# Reading a greasy patch on CheW, one nanobody mutant at a time

A lone arginine stands out on this patch of CheW, the adaptor protein that helps link bacterial chemoreceptors to their signalling kinase. It is positively charged, it sits in a loop, and most of its neighbours are greasy isoleucines and valines. A nearby glutamate supplies the opposite charge. Any binder that lands here has to deal with both the grease and the charges.

The target is CheW from *Catenovulum agarivorans*, and the binder is a nanobody. Every structure and every binding outcome below is a computer prediction; nothing was measured.

Target, CheW: MNKWVAFLINDTRYCCNIQQIKEVIPYSACNPFPGSNEYAEGILNIRGEIITIISGEKLLCDKNITQQNNILIIENDRQERIGLTVDKVDRIVEFDPAEIDTGVDTTSPNTTWVIGTINDANDLTVVVDFADLAAQQSSEVE

Starting nanobody: QVQLQESGGGLVQPGGSLRLSCAASGTNLEIYRMGWYRQAPGKERELVASIDLHDRIKYAESVEGRFTISRDNVKNTLYLQMNSLKPEDTAMYYCRDVDGDSWGQGTQVTVSS

Residues are numbered sequentially along each chain. The arginine is CheW's Arg47 and the glutamate its Glu23, with Val24, Ile25, Ile18, Val89 and Ile92 among the greasy residues.

The starting nanobody used all three of its loops. In CDR1, Asn28 hydrogen-bonded to the backbone of CheW's Asp90, Glu30 lay against Ile92, Ile31 packed against Val24, Val89 and Arg91, and Tyr32 touched Val24 and hydrogen-bonded to Asn70. Arg33 sat near CheW's Arg47, positive beside positive. In CDR2, Leu53 and His54 covered Ile18, and His54 also hydrogen-bonded to the backbone of Ile21. In CDR3, Asp99 formed a salt bridge with Arg47 but lay close to the like-charged Glu23.

## Proline in place of Glu30, leucine in place of Arg33

The Pro30/Leu33 mutant is predicted to bind the target less avidly than the running best, which was still the starting design. Pro30 only grazed CheW's Ile92, where Glu30 had packed. Leu33 found no steady partner, and Asn28 lost its hydrogen bond to Asp90. Leucine escapes the repulsion from Arg47, but it probably offers little to a spot flanked by charges. Neither substitution was kept.

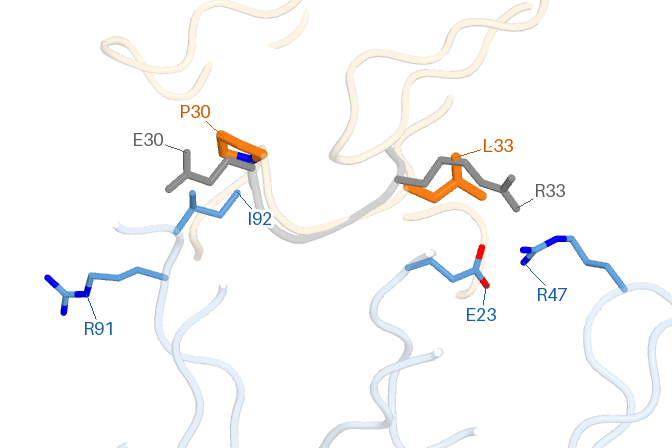
Proline in place of Glu30 and leucine in place of Arg33, near CheW's Arg47 and Ile92; old side chains are gray, new ones orange and target residues blue. Dashes in these pictures mark polar contacts in a single prediction; some don't hold up in repeat predictions, and the text doesn't count them.

## Phenylalanine in place of Glu30, tyrosine in place of Leu53

Here's the takeaway for Phe30/Tyr53: predicted binding deteriorates badly. The model could not settle on a reliable placement for either new side chain, so there are no contacts to interpret. Both are bulky aromatics replacing slimmer residues that had rested on Ile92 and Ile18, and crowding is a plausible reason. The starting design stayed in place.

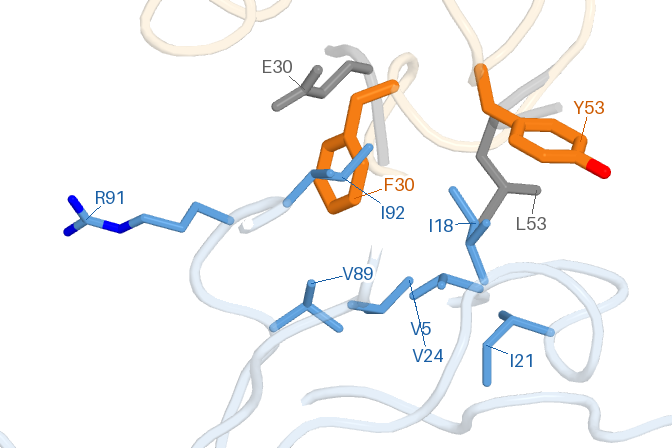
Phenylalanine in place of Glu30 and tyrosine in place of Leu53, near CheW's Ile18 and Ile92.

## Isoleucine in place of Leu53, serine in place of Asp99

Predicted binding strength for the Ile53/Ser99 mutant seems level with the running best. Ile53 still covered CheW's Ile18 and reached Ile92 as well. Ser99 gave up the salt bridge with Arg47, but also the uneasy closeness to Glu23, and hydrogen-bonded to the backbone of Val24. Tyr32 gained contacts with Ile25 and Pro26, while Asn28 lost its hydrogen bond to Asp90. Gains and losses probably cancelled out. With no improvement, neither substitution was carried forward.

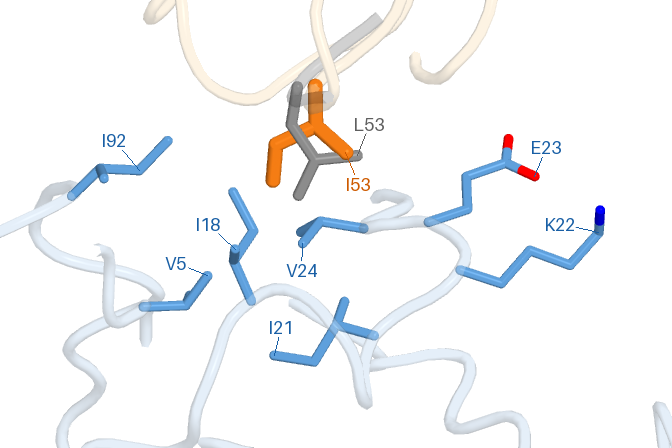
Isoleucine in place of Leu53, near CheW's Ile18 and Ile92.

## Asparagine in place of Arg33, phenylalanine in place of Leu53

The Asn33/Phe53 mutant is predicted to bind the target less avidly than the running best. Asn33 hydrogen-bonded to CheW's Glu23, and Phe53 spread over Val5, Ile18, Ile21, Glu23 and Val24. That sounds like progress, yet Ile31 and Tyr32 both lost their contact with Val24. The large ring may have displaced its neighbours. The pair was dropped, leaving open which substitution did the harm.

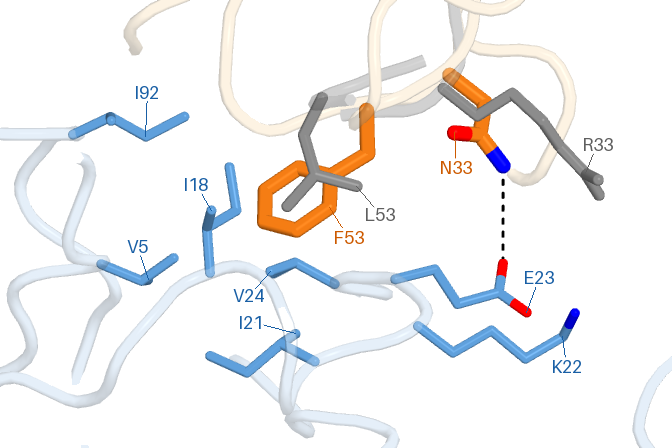
Phenylalanine in place of Leu53 and asparagine in place of Arg33, near CheW's Ile18, Glu23 and Val24.

## Valine in place of Ile31, leucine in place of Asp99

Here's the takeaway for Val31/Leu99: predicted binding improves. Val31 kept its packing on CheW's Val89 and Arg91 but let go of Val24. Leu99 lost the salt bridge with Arg47 and instead lay against Ile25 and Glu23. Leucine removes a negative charge from beside Glu23 and adds grease next to Ile25, which may outweigh the lost bridge. Both substitutions were carried forward, though their separate shares are unknown.

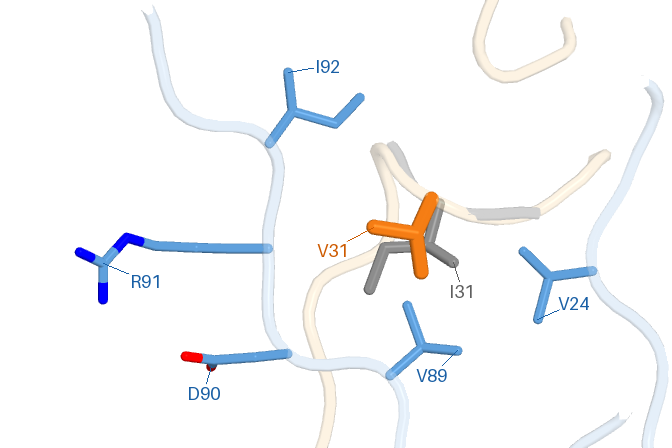
Valine in place of Ile31, near CheW's Val24, Val89 and Arg91.

## Isoleucine in place of Tyr32, histidine in place of Leu99

Predicted binding strength for the Ile32/His99 mutant seems about level with the running best. Ile32 went on packing against CheW's Val24, as Tyr32 had. His99 added a hydrogen bond to Glu23 and touched Ile25, Pro26 and Arg47. The extra contacts brought no visible gain, and the contacts do not say why. Tyr32 and Leu99 stayed.

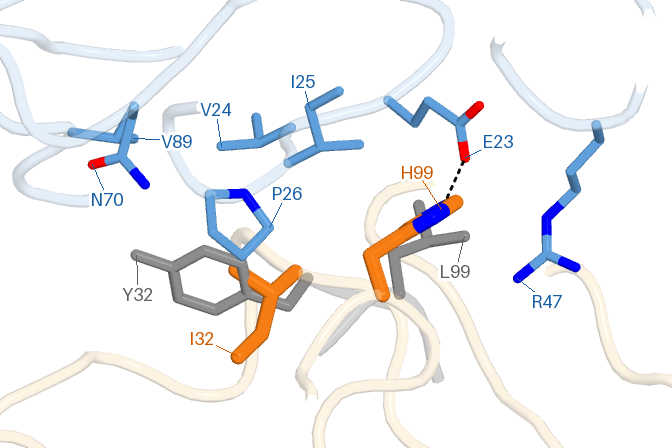
Histidine in place of Leu99 and isoleucine in place of Tyr32, near CheW's Glu23, Val24 and Arg47.

## Serine in place of Glu30, alanine in place of Val31, asparagine in place of Tyr32

The Ser30/Ala31/Asn32 mutant is predicted to bind the target far less avidly than the running best. Ser30 preserved both the packing on CheW's Ile92 and the hydrogen bond to its backbone. Ala31 shifted from Val89 to Ile92 while still touching Arg91, and Asn32 had no steady contact at all. Asn28 lost its bond to Asp90 too. A small polar side chain is probably a poor match for Val24, though three changes at once prevent firm blame. None was kept.

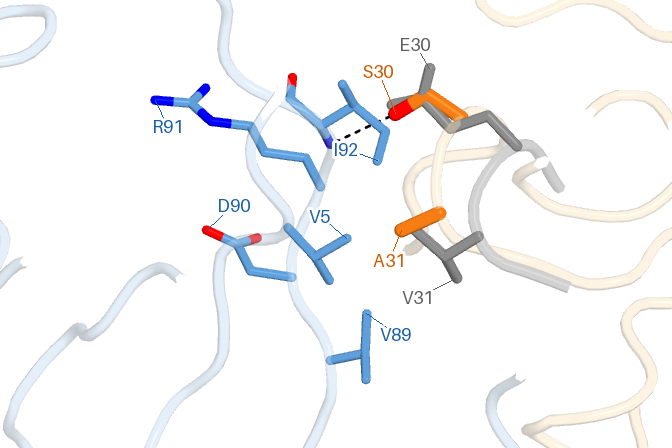
Alanine in place of Val31 and serine in place of Glu30, near CheW's Val89, Arg91 and Ile92.

## Phenylalanine in place of Tyr32, isoleucine in place of Asp97

Here's the takeaway for Phe32/Ile97: predicted binding improves. Phe32 kept the aromatic ring on CheW's Val24 and also packed against Asn70. In CDR3, Asp97 had touched nothing steadily, whereas Ile97 lay against Pro26. Swapping an idle charge for a greasy side chain probably suits this edge of the patch. Both substitutions joined the running best, with credit undivided.

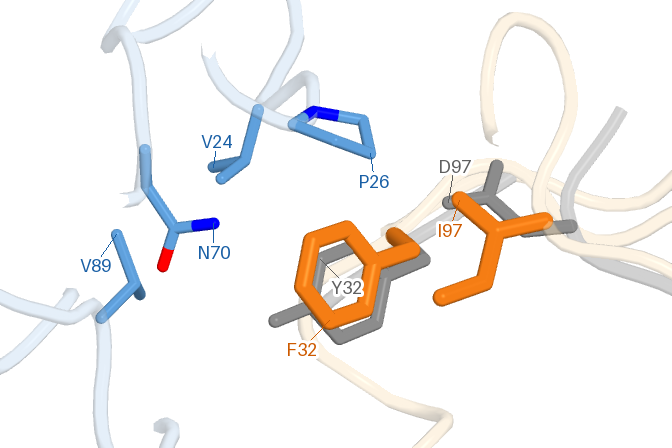
Phenylalanine in place of Tyr32 and isoleucine in place of Asp97, near CheW's Val24, Pro26 and Asn70.

## Isoleucine in place of Val31, threonine in place of Ile57, tyrosine in place of Leu99

Predicted binding strength for the Ile31/Thr57/Tyr99 mutant seems lower than for the running best. Ile31 packed on the same CheW residues as Val31, namely Val89 and Arg91. Residue 57 had no steady contact before or after. Tyr99 looked busier than Leu99, which by now only grazed its surroundings: it hydrogen-bonded to Glu23 and packed on Ile25, Ile46 and Arg47. The contacts therefore do not explain the drop. All three substitutions were set aside.

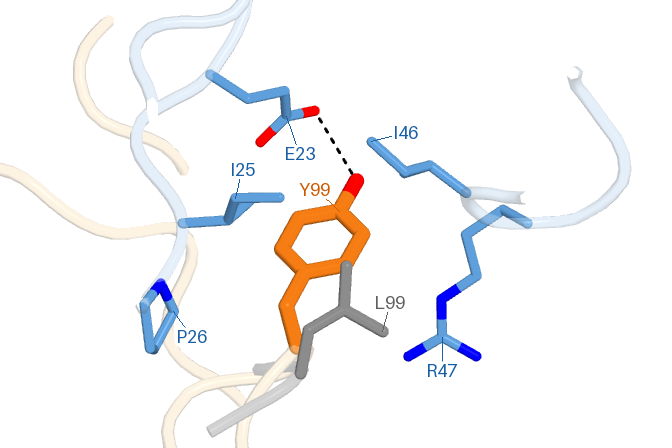
Tyrosine in place of Leu99, near CheW's Glu23, Ile25, Ile46 and Arg47.

## Asparagine in place of Gly26, glycine in place of His54

The Asn26/Gly54 mutant is predicted to bind the target less avidly than the running best. Gly54 lost both things His54 had supplied, the packing on CheW's Ile18 and the hydrogen bond to the backbone of Ile21. Glycine has no side chain to do either job, which probably accounts for much of the loss. Asn26 gave up only a glancing touch on Lys88. Gly26 and His54 were retained.

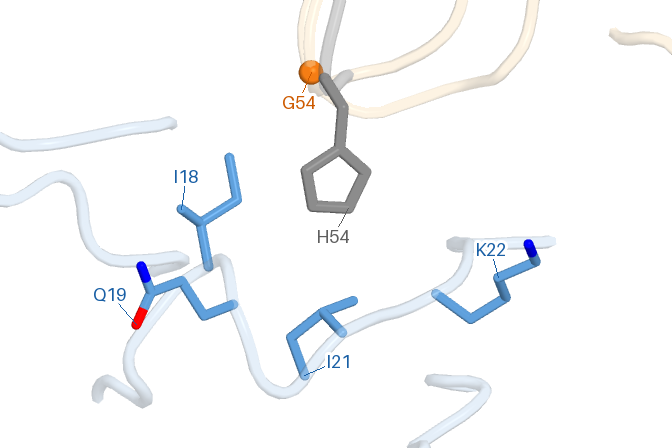
Glycine in place of His54, near CheW's Ile18 and Ile21.

## Methionine in place of Leu53, proline in place of Val98

Here's the takeaway for Met53/Pro98: predicted binding deteriorates sharply. Met53 touched more of CheW than Leu53 did, adding Ile21, Glu23 and Ile92 to Ile18. Pro98 brushed Pro26, much as Val98 had, but no longer reached Arg47. Such small contact changes do not account for so large a fall; proline's rigidity may have disturbed CDR3. The running best was unchanged.

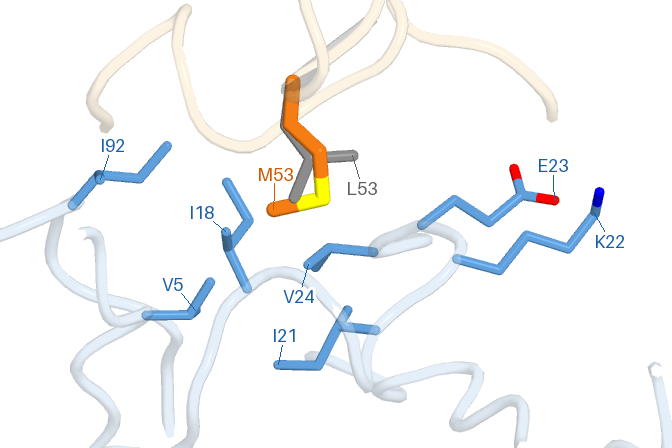
Methionine in place of Leu53, near CheW's Ile18, Ile21, Glu23 and Ile92.

## Phenylalanine in place of Glu30, isoleucine in place of Leu53

Predicted binding strength for the Phe30/Ile53 mutant seems far lower than for the running best. Phe30 lost both the packing on CheW's Ile92 and the hydrogen bond to its backbone, and Asn28 lost its bond to Asp90. Ile53 covered Ile18 and Ile92, and Phe32 gained Ile25 and Pro26. Because Ile53 had looked harmless alongside Ser99, Phe30 is the likelier culprit: its ring cannot hydrogen-bond as glutamate does. Glu30 and Leu53 remained.

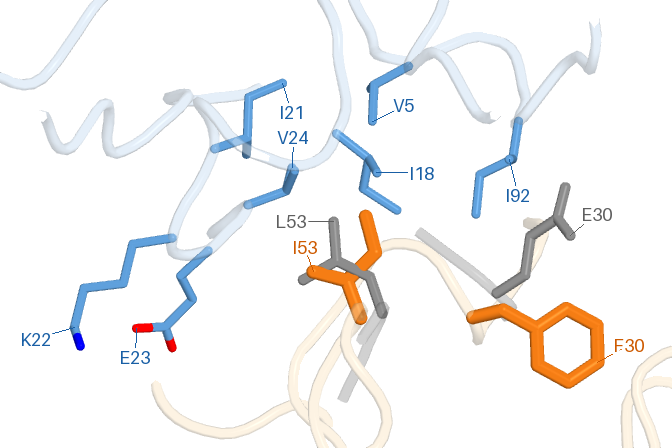
Isoleucine in place of Leu53 and phenylalanine in place of Glu30, near CheW's Ile18 and Ile92.

## Asparagine in place of Arg33, asparagine in place of Arg56, alanine in place of Gly100

The Asn33/Asn56/Ala100 mutant is predicted to bind the target more avidly than the running best. Arg33 had by now formed a salt bridge with CheW's Glu23 while still crowding the like-charged Arg47. Asn33 kept a hydrogen bond to Glu23 and packed on it, without the positive charge, and that relief may have helped. Asn56 had no steady contact, and Ala100 merely grazed Pro26, as Gly100 had. All three were carried forward as a set.

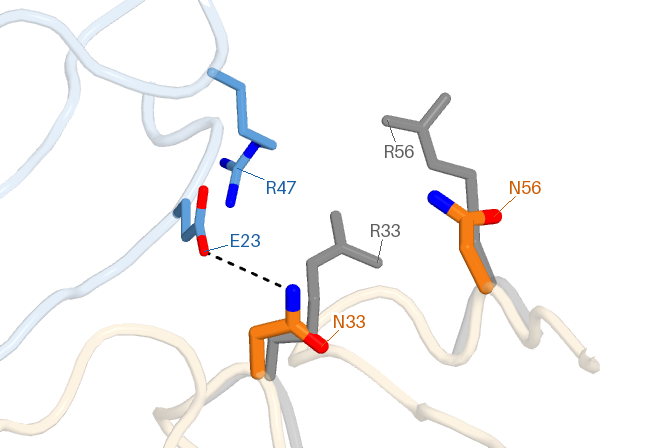
Asparagine in place of Arg33 and of Arg56, near CheW's Glu23 and Arg47.

## Alanine in place of Phe32, proline in place of Asn33, asparagine in place of Leu53

Here's the takeaway for Ala32/Pro33/Asn53: predicted binding deteriorates severely. None of the three new side chains had a trustworthy position in the model. On chemistry alone, alanine is too small to replace the ring, proline's side chain cannot hydrogen-bond to CheW's Glu23, and asparagine is a polar stand-in beside Ile18. The trio was rejected.

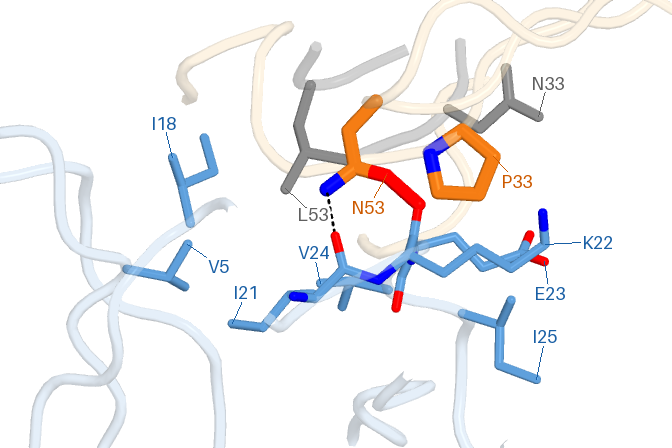
Asparagine in place of Leu53 and proline in place of Asn33, near CheW's Ile18 and Glu23.

## Threonine in place of Phe32, aspartate in place of Asn33

Predicted binding strength for the Thr32/Asp33 mutant seems much lower than for the running best. Thr32 scarcely met CheW's Val24, and Asp33 put a negative charge beside Glu23 where Asn33 had hydrogen-bonded. Repulsion and lost packing probably both contributed. Val98 and Leu99 picked up greasy contacts, but Ile97 lost Pro26. Phe32 and Asn33 stayed.

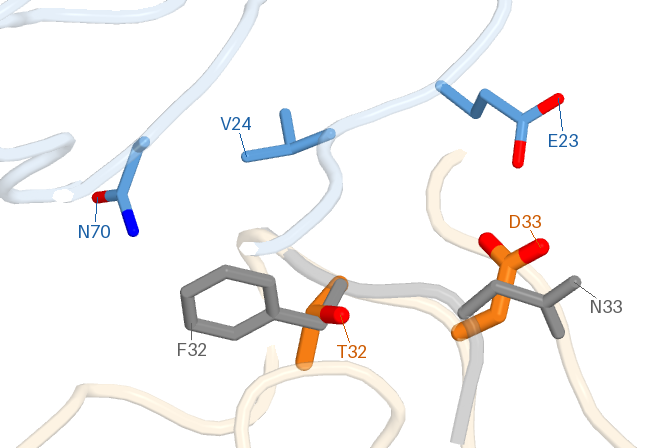
Aspartate in place of Asn33 and threonine in place of Phe32, near CheW's Glu23, Val24 and Asn70.

## Arginine in place of Leu53, threonine in place of Ile57, arginine in place of Val98

The Arg53/Thr57/Arg98 mutant is predicted to bind the target far less avidly than the running best. No new side chain could be placed with confidence. Arg53 swaps grease for charge beside CheW's Ile18, and Arg98 adds positive charge where Val98 had grazed Arg47; both are probably unwelcome. None was kept.

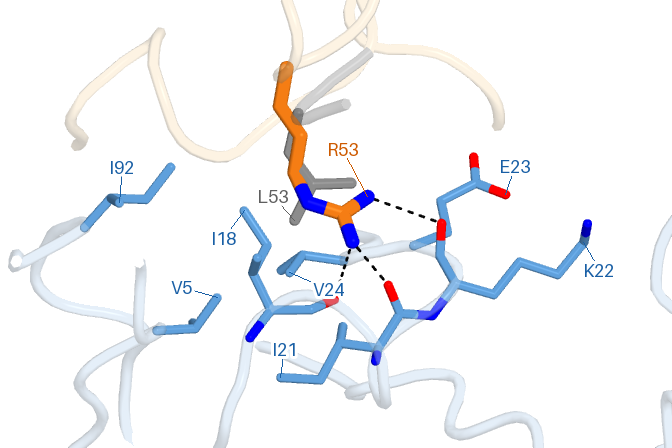
Arginine in place of Leu53, near CheW's Ile18, Glu23 and Ile92.

## The final design

The overall best is therefore the mutant that gained Asn33, Asn56 and Ala100, on top of Val31, Leu99, Phe32 and Ile97. It is predicted to bind far more strongly than the starting nanobody, and its modelled interface is confident.

Final nanobody: QVQLQESGGGLVQPGGSLRLSCAASGTNLEVFNMGWYRQAPGKERELVASIDLHDNIKYAESVEGRFTISRDNVKNTLYLQMNSLKPEDTAMYYCRIVLADSWGQGTQVTVSS

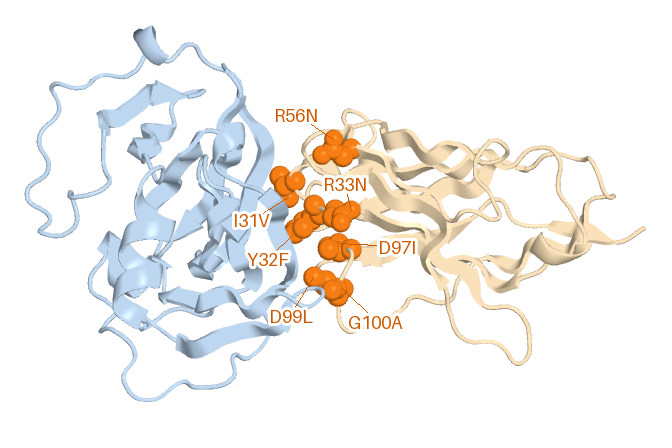
The whole final complex, with CheW in pale blue, the nanobody in pale orange and the side chains that differ from the start as orange spheres.

## What this patch of CheW wants from a binder

The predictions favor a greasy surface with a few well-placed polar contacts. In CDR1, keep Glu30, which packs on CheW's Ile92 and hydrogen-bonds to its backbone; every mutant that replaced it fared worse, always alongside other changes. Position 31 suits a mid-sized greasy residue such as valine. Position 32 wants a sizeable greasy or aromatic side chain against Val24, with phenylalanine in the best design; alanine, asparagine and threonine all appeared in much weaker mutants.

At position 33, a neutral hydrogen-bonding residue facing Glu23 looks best. Asparagine featured in one gain and one loss, so its value depends on its company or remains uncertain. Aspartate there is a poor bet.

In CDR2, leucine at 53 is the safe choice over Ile18. Isoleucine may be tolerated, but larger, polar or charged replacements all came with losses. His54 deserves to stay for its packing and its hydrogen bond.

In CDR3, a greasy residue at 97 can meet Pro26, and leucine at 99 worked better than the original aspartate in the company it kept. Leave Val98 alone, since proline and arginine both accompanied steep drops. Above all, avoid placing like charges beside Glu23 or Arg47, and do not assume that more contacts mean stronger predicted binding.